Editing a minibinder against a bacterial ACT domain-containing protein

The starting design was a 70-residue minibinder that met its target, a bacterial ACT domain-containing protein, mainly through two strands and a helix. All structures and effects on binding described here were computed, and none was measured.

Target sequence: MALKVSKVDLWMATIDDRAGGAADKLEPLAKAGANFEFVFTRRTPEQPGKGVVFAAPVRGAKVVRAAQEAGFTKTADLHSLKVEGADKPGVTAKTARTLADAGISFRALSASAVGSKFVSYVALDSAEDAAKAEGLLRKL

Starting binder sequence: SRLRLIAIDMNFDEAARALKEGKPVSGRIIYADDSGERIVANAVPDSDDSIVARATNSDGESARTTYVFS

Here is the predicted structure of the unmutated complex.
Amino acid sequence: MALKVSKVDLWMATIDDRAGGAADKLEPLAKAGANFEFVFTRRTPEQPGKGVVFAAPVRGAKVVRAAQEAGFTKTADLHSLKVEGADKPGVTAKTARTLADAGISFRALSASAVGSKFVSYVALDSAEDAAKAEGLLRKL
Amino acid sequence: SRLRLIAIDMNFDEAARALKEGKPVSGRIIYADDSGERIVANAVPDSDDSIVARATNSDGESARTTYVFS
Repeated sequence: MALKVSKVDLWMATIDDRAGGAADKLEPLAKAGANFEFVFTRRTPEQPGKGVVFAAPVRGAKVVRAAQEAGFTKTADLHSLKVEGADKPGVTAKTARTLADAGISFRALSASAVGSKFVSYVALDSAEDAAKAEGLLRKL
Repeated sequence: SRLRLIAIDMNFDEAARALKEGKPVSGRIIYADDSGERIVANAVPDSDDSIVARATNSDGESARTTYVFS
């Protein structure tokens, strides 16, 4: 069981906390050719009625320009890992359990299956947690 | 599969709370394929701490996305 683990930058933007708010914010990036693999949202209690959308990957000159024009910036506060491997029963649960057993909290964890391939993203609070998680997940 | 995630319409904090309370989850994941077909998939509970959305396009290609809440 060999998982490929890599660091991926998260991009973020403020959204309206309403139906369609995140989708509206992402649309310019999608039109510019973005192929998202990881998207999640959070409320911002200090700004009622607002939230934040996080997205990855944001790559390529056209997509990066669209992201910047739409108000996206790379976040320094969250660290994302991309985890890839064969889609076998229990791989998502094993990924989450590995982090939990090591005492590593995550802000978000997604897992997608495409054919026989598994792709997961995990958003972590620190570079230290990300480095520790990266080492543990590669050993699975 | 050629299906790719292009947008999410979901409040993740509300989704996590709905799971904890055993209530229906409200949220959608939007996929697209290379032909430009868009498929809107509703998120549903998968476990006490996860949700899942599944999409199939007209060609029979499918995608599955799971979110786990800590």

The binder's first strand lay against target Ala23, Asn35, Phe36 and Val39. Its first helix placed Phe12 on target Phe40 and Thr41, with Asp13 and Glu14 beside target Arg43. Its sixth strand paired with a target strand, making backbone hydrogen bonds to Leu109, Ala111 and Ala113. Binder Arg38 and Arg64 formed salt bridges with target Glu27 and Asp87, respectively. Each step edited the best design so far, called the parent; edits always refer to the binder.

1. D9L and R17K made little difference to the calculation, and the starting design remained the parent. Binder Asp9, in the first strand, had touched target Ala19 and hydrogen-bonded to the backbone of Gly20; leucine rested on target Ala23 instead. In the first helix, Lys17 no longer sat close to target Arg43, as the like-charged Arg17 had. Relief of that repulsion may have offset the lost polar contacts, which included the salt bridge from binder Arg38.

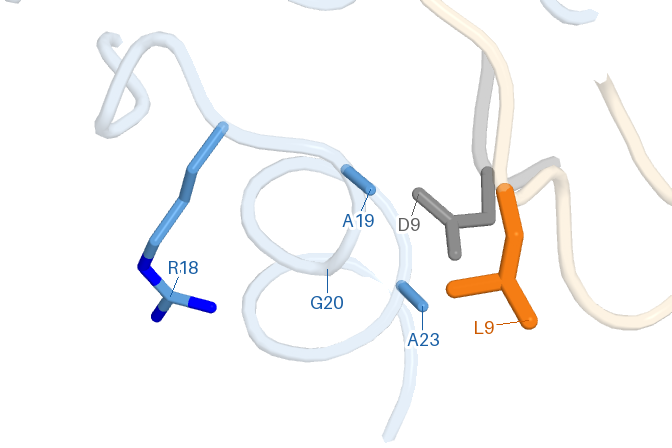
D9L near target Arg18, Ala19, Gly20 and Ala23, with the old side chain gray, the new one orange and target residues blue. These views use one predicted model apiece and draw its polar contacts as dashes; the discussion ignores those that don't recur across predictions.

2. I8A with F12Y was strongly favored by the calculation and gave a new parent. In the first helix, Tyr12 kept the contact with target Phe40 and a backbone bond to Thr41, while also reaching Arg107 and Ala108 and hydrogen-bonding to the backbone of Leu109. Tyrosine plausibly suited this site because it offers an aromatic ring tipped with a hydroxyl. The smaller Ala8 still touched target Val39, and its strand gained contacts, including binder Ala7 against target Leu26. Either edit, or both, could have supplied the gain.

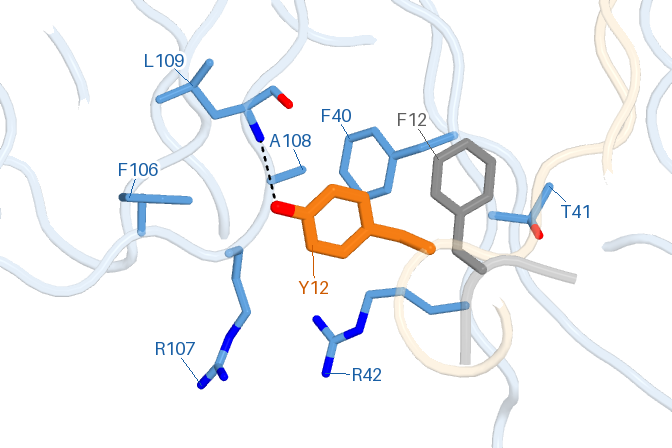
F12Y among target Phe40, Thr41, Arg107, Ala108 and Leu109.

3. The calculation favored R2E with S62T, and both were carried forward. In the binder's N-terminal loop, Arg2 had leaned on target Val114, whereas Glu2 only grazed Val114, Gly115 and Ser116. Thr62, in the sixth strand, kept the backbone pairing that serine had made with target Gly115. The contacts did not explain the improvement, although threonine's preference for strands may have contributed.

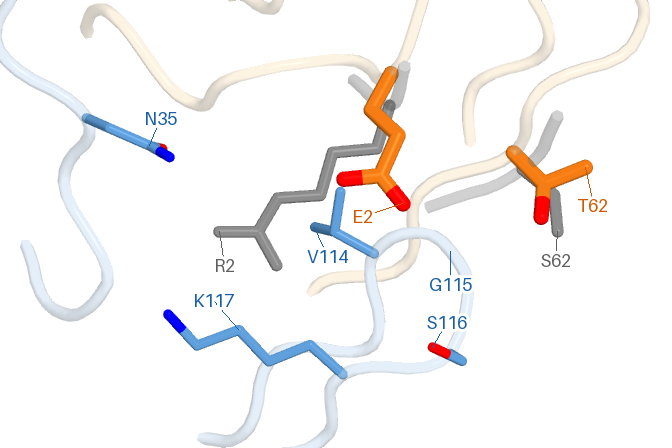
R2E and S62T beside target Val114, Gly115, Ser116 and Lys117.

4. E14D and T65H were also favored, and this design became the parent. The shorter Asp14, in the first helix, preserved the salt bridge to target Arg43. In the sixth strand, Thr65 had by now been making only faint contact, but His65 lay across target Ser110, Ala111 and Ser112 and hydrogen-bonded to Ser110. A flat, polar ring seemed a good match for these small residues, though its effect was not isolated. Binder Ala63 also gained contact with target Val114, and binder Leu5 a backbone hydrogen bond to target Asn35.

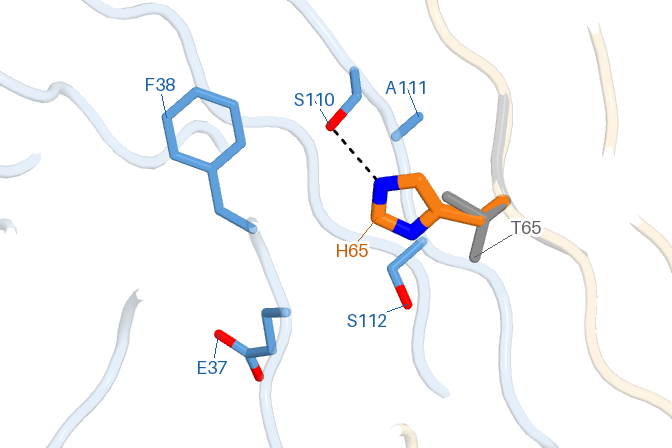
T65H beside target Glu37, Phe38, Ser110, Ala111 and Ser112.

5. D13T together with F69Y was strongly disfavored, so neither was kept. In the parent's first helix, Asp13 formed a salt bridge with target Arg42; the uncharged threonine found no stable partner. Position 69, in the sixth strand, only brushed target Phe106 with either ring. The missing charge pair was the more obvious suspect, but binder His65 also lost its hydrogen bond to target Ser110, and binder Ala7 its contact with target Leu26.

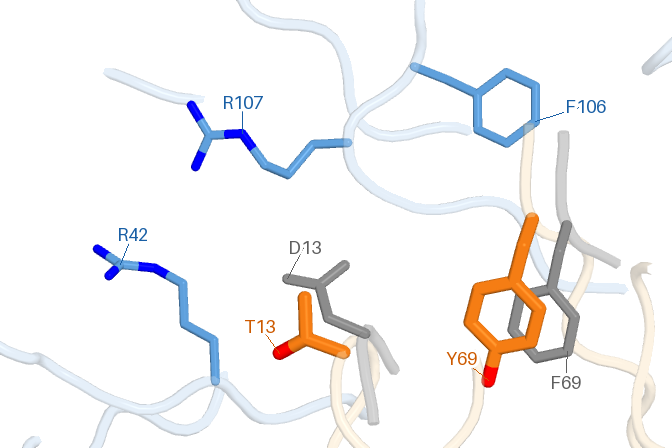
D13T and F69Y with target Arg42, Phe106 and Arg107.

6. The calculation disfavored E2L with I6M, and the parent was retained. Leu2 touched target Val114, as glutamate did in this parent, and Met6 in the first strand touched target Ala30, as isoleucine did. Neither found a new partner, while binder Ala63 and His65 lost packing along the target strand. The local contacts offered no clear reason for those more distant losses.

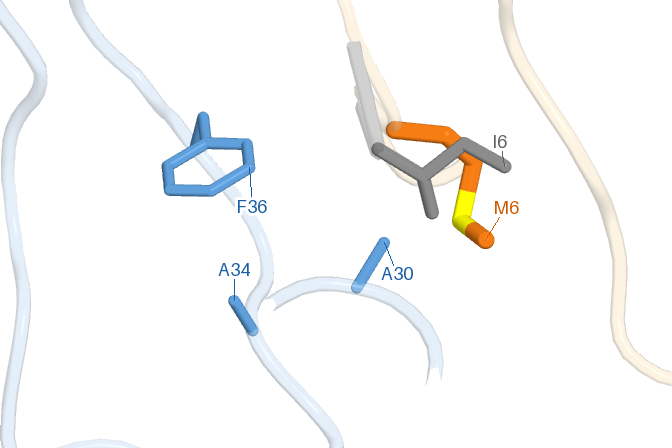
I6M near target Ala30, Ala34 and Phe36.

7. Y31D and V68L were disfavored and set aside. Position 31, in the second strand, had no lasting contact with the target in either form. In the sixth strand, Val68 had fitted against target Thr92 and Leu109; leucine kept the Thr92 contact and the backbone pairing but lost the packing against Leu109. Binder His65 also switched its hydrogen bond from target Ser110 to Ser112. The compact valine may have fitted better, although losing Tyr31 could have affected the binder's own fold.

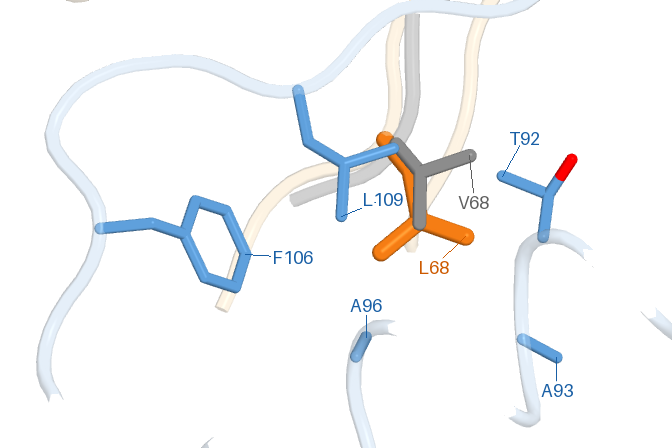
V68L among target Thr92, Ala96, Phe106 and Leu109.

8. D9Q with S70L came out about even, leaving the parent in place. Binder Asp9 had been hydrogen-bonding to the backbone of target Gly20, Ala22 and Ala23, at the start of a helix, where exposed amides commonly welcome a carboxylate. Glutamine gave up those bonds and simply touched Ala23. At the binder's C-terminus, Leu70 added target Ala96 and Arg97 to serine's contact with Phe106. A loss and a gain may have cancelled, or both may have been minor.

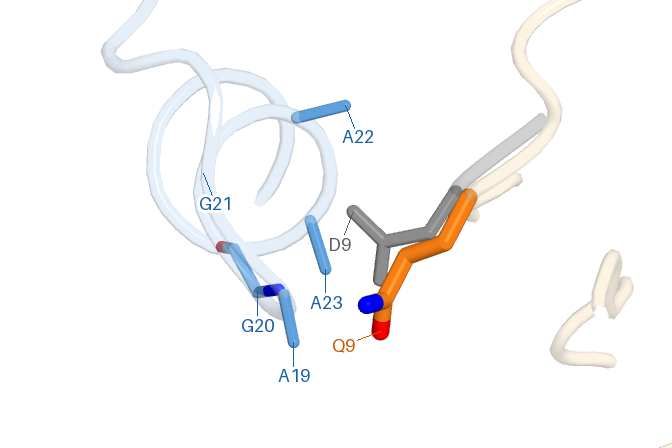
D9Q beside target Ala19, Gly20, Gly21, Ala22 and Ala23.

9. I6K and R38E were heavily disfavored by the calculation and were dropped. Lys6 kept the first strand's contact with target Ala30 and added a hydrogen bond to the backbone of Ala34. In the third strand, Glu38 could not replace arginine's salt bridge to target Glu27, and binder Val68 also lost contact with target Thr92. That salt bridge had vanished in step 1 without a net penalty, so placing an acid near Glu27, or a charge at position 6, may have mattered more than its absence.

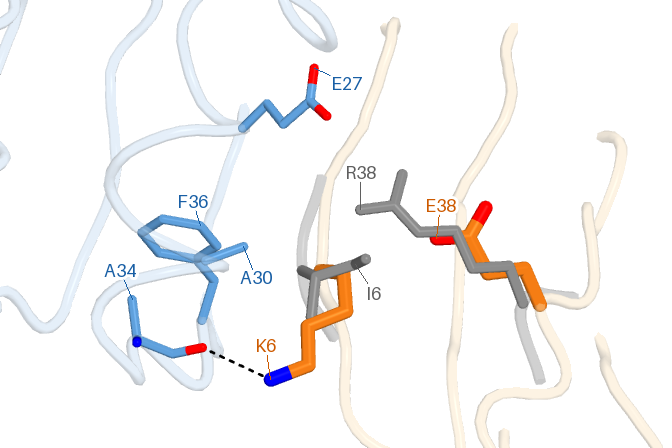
I6K and R38E with target Glu27, Ala30, Ala34 and Phe36.

10. A7S with R64Y was disfavored, and the parent stood. In the first strand, Ala7 had nestled against target Ala23 and Leu26, a nonpolar patch that serine only skimmed. Nearby, binder Asp9 lost its bonds to target Ala22 and Ala23, although binder Ala8 gained a backbone bond to Ala23. In the sixth strand, Tyr64 kept the pairing with target Ala113 and exchanged the salt bridge to Asp87 for a hydrogen bond. Poorer packing at position 7 was plausible, but the edits could not be separated.

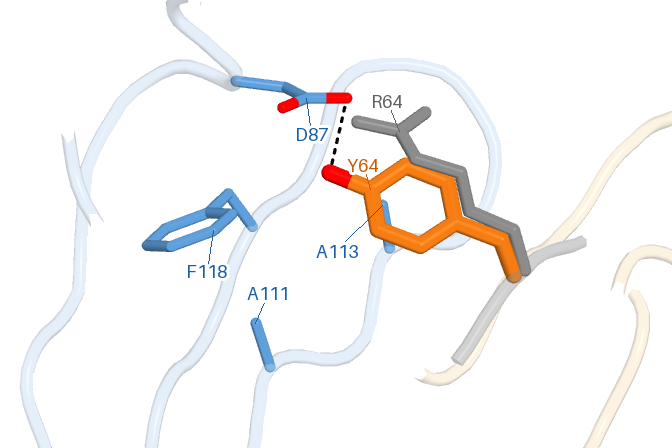
R64Y near target Asp87, Ala111, Ala113 and Phe118.

11. The calculation strongly disfavored L5F with N11T, and both were discarded. In the first strand, Phe5 spread over target Phe36, Glu37, Phe38 and Val39 but lost the backbone hydrogen bonds that Leu5 made to Asn35 and Phe36. Thr11, in the following loop, retained asparagine's backbone bond to target Thr41. Binder His65 lost its hold on target Ser110 and Ala111, suggesting that the bulkier ring had disturbed the seating of both strands.

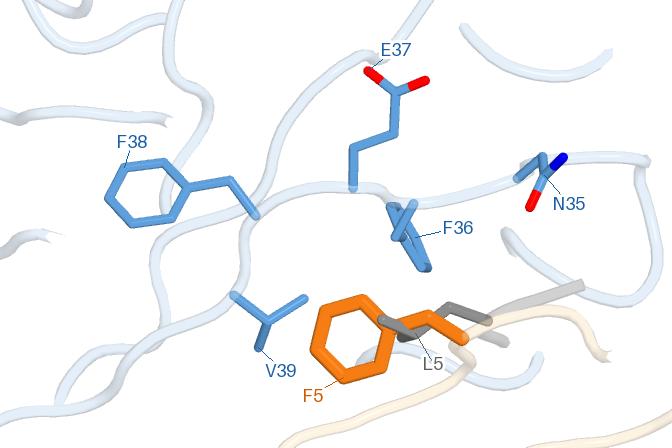
L5F beside target Asn35, Phe36, Glu37, Phe38 and Val39.

12. Y12H and R64F were disfavored, so the parent was kept. His12 held on to target Phe40 and Thr41 but no longer reached Arg107, Ala108 or the Leu109 backbone, consistent with tyrosine's length being useful in the first helix. Phe64 kept its strand pairing and gained contact with target Phe118, while giving up the salt bridge to Asp87. Binder Asp9 also lost bonds to the start of the target helix, so several changes may have shared the cost.

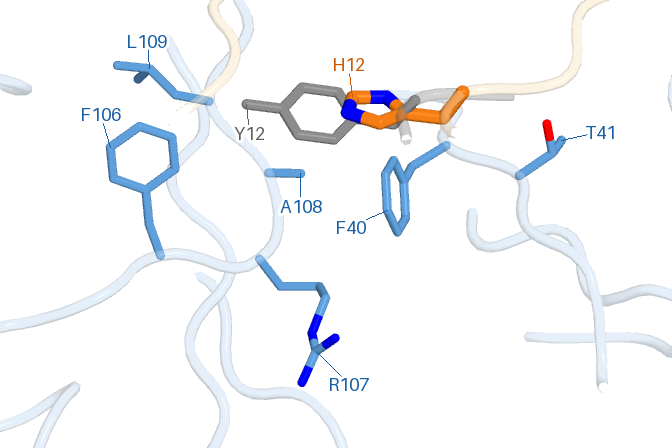
Y12H among target Phe40, Thr41, Arg107, Ala108 and Leu109.

13. N11Q with R64V was essentially neutral and did not replace the parent. In its loop, Gln11 kept the backbone bond to target Thr41 and added contact with Arg42. Val64 preserved the backbone pairing with target Ala113 but lost both the packing against it and the salt bridge to Asp87. Unless Gln11 compensated, that bridge was dispensable, and the penalties in steps 10 and 12 more likely came from the aromatic rings at position 64 or the accompanying edits.

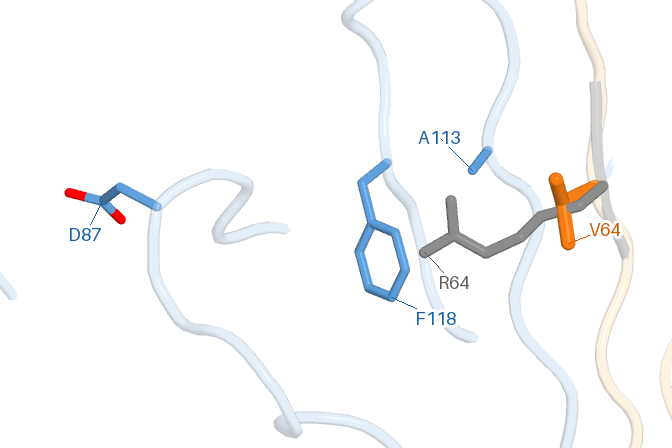
R64V near target Asp87, Ala113 and Phe118.

14. T66L and Y67I, neighbors in the sixth strand, were strongly disfavored and were not adopted. Leu66 kept the backbone pairing with target Ala111 and added packing against Ala111 and Thr92. Tyr67 had linked two target strands, resting on Ser110 and hydrogen-bonding to the backbone of Val39. Isoleucine, shorter and without a hydroxyl, made only glancing contact. Losing that link was a likely cause, though binder Asp9 again lost backbone partners on the target.

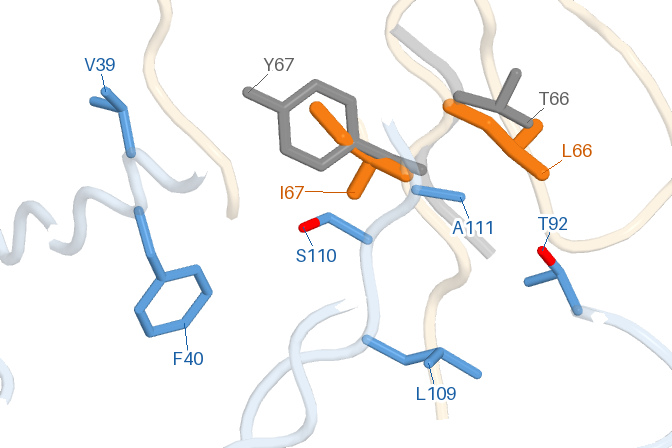
T66L and Y67I with target Val39, Thr92, Leu109, Ser110 and Ala111.

15. The calculation was indifferent to I6V with I30M, and the parent was unchanged. Val6 preserved the first strand's contact with target Ala30, suggesting that a smaller branched side chain sufficed. In the second strand, Met30 settled against target Ala23, which isoleucine had scarcely reached, without an evident net benefit.

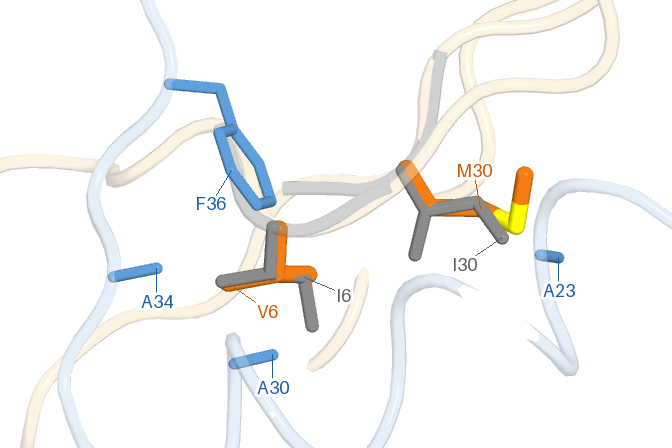
I6V and I30M with target Ala23, Ala30, Ala34 and Phe36.

16. L3F with D9L was strongly disfavored and was not retained. Phe3, in the N-terminal loop, made only marginal contact with target Asn35 and Val114, little more than leucine had. Leu9 traded aspartate's bonds to the backbone of target Gly20, Ala22 and Ala23 for packing on Ala23. Binder Ala7, Asn11 and Ala63 also lost contacts. Since Asp9 had been replaced without net cost in steps 1 and 8, the penalty may have involved Phe3 or this particular combination.

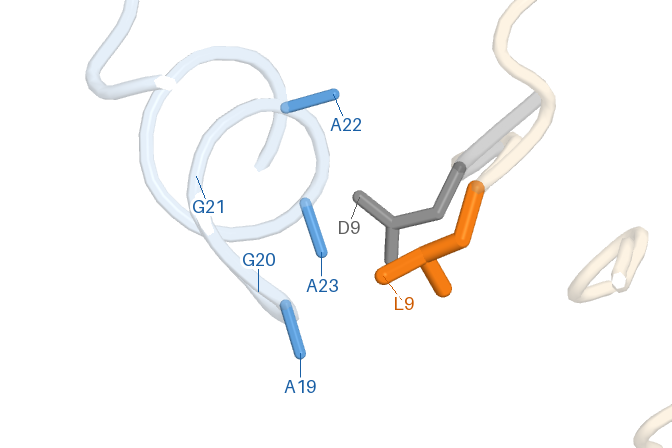
D9L beside target Ala19, Gly20, Gly21, Ala22 and Ala23.

The best design overall came from step 4 and carried R2E, I8A, F12Y, E14D, S62T and T65H. The calculation strongly favored it over the start, and its interface was predicted with confidence.

Final binder sequence: SELRLIAADMNYDDAARALKEGKPVSGRIIYADDSGERIVANAVPDSDDSIVARATNSDGETARHTYVFS

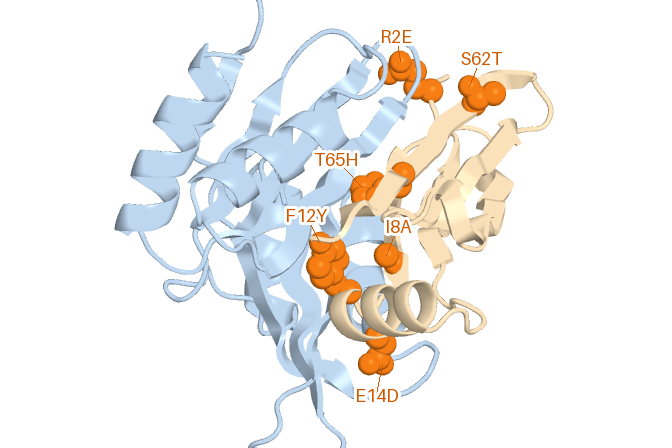
The final complex, with the target pale blue, the binder pale orange and side chains that differ from the start shown as orange spheres.

Because edits came in pairs, the preferences at single positions remained inferences. The predictions favored a binder whose backbone paired with target Phe36 and Thr41 on one side and Leu109, Ala111 and Ala113 on the other. The preferred designs had tyrosines at binder positions 12 and 67, whose rings packed while their hydroxyls could reach the target backbone, and histidine at 65 over target Ser110 to Ser112. They used modest nonpolar side chains elsewhere: leucine at 5, isoleucine or valine at 6, alanine at 7 and 8, and valine at 68. Acids at binder positions 13 and 14 complemented target Arg42 and Arg43, while Asp9 and Arg64 made attractive contacts but could be replaced in some combinations. The calculation argued against combinations that added aromatic bulk at binder positions 3, 5 or 64, lengthened the side chain at 6 or 68, put a polar group at 7, removed the charge at 13, shortened either interface tyrosine, or placed an acid at 38 near target Glu27.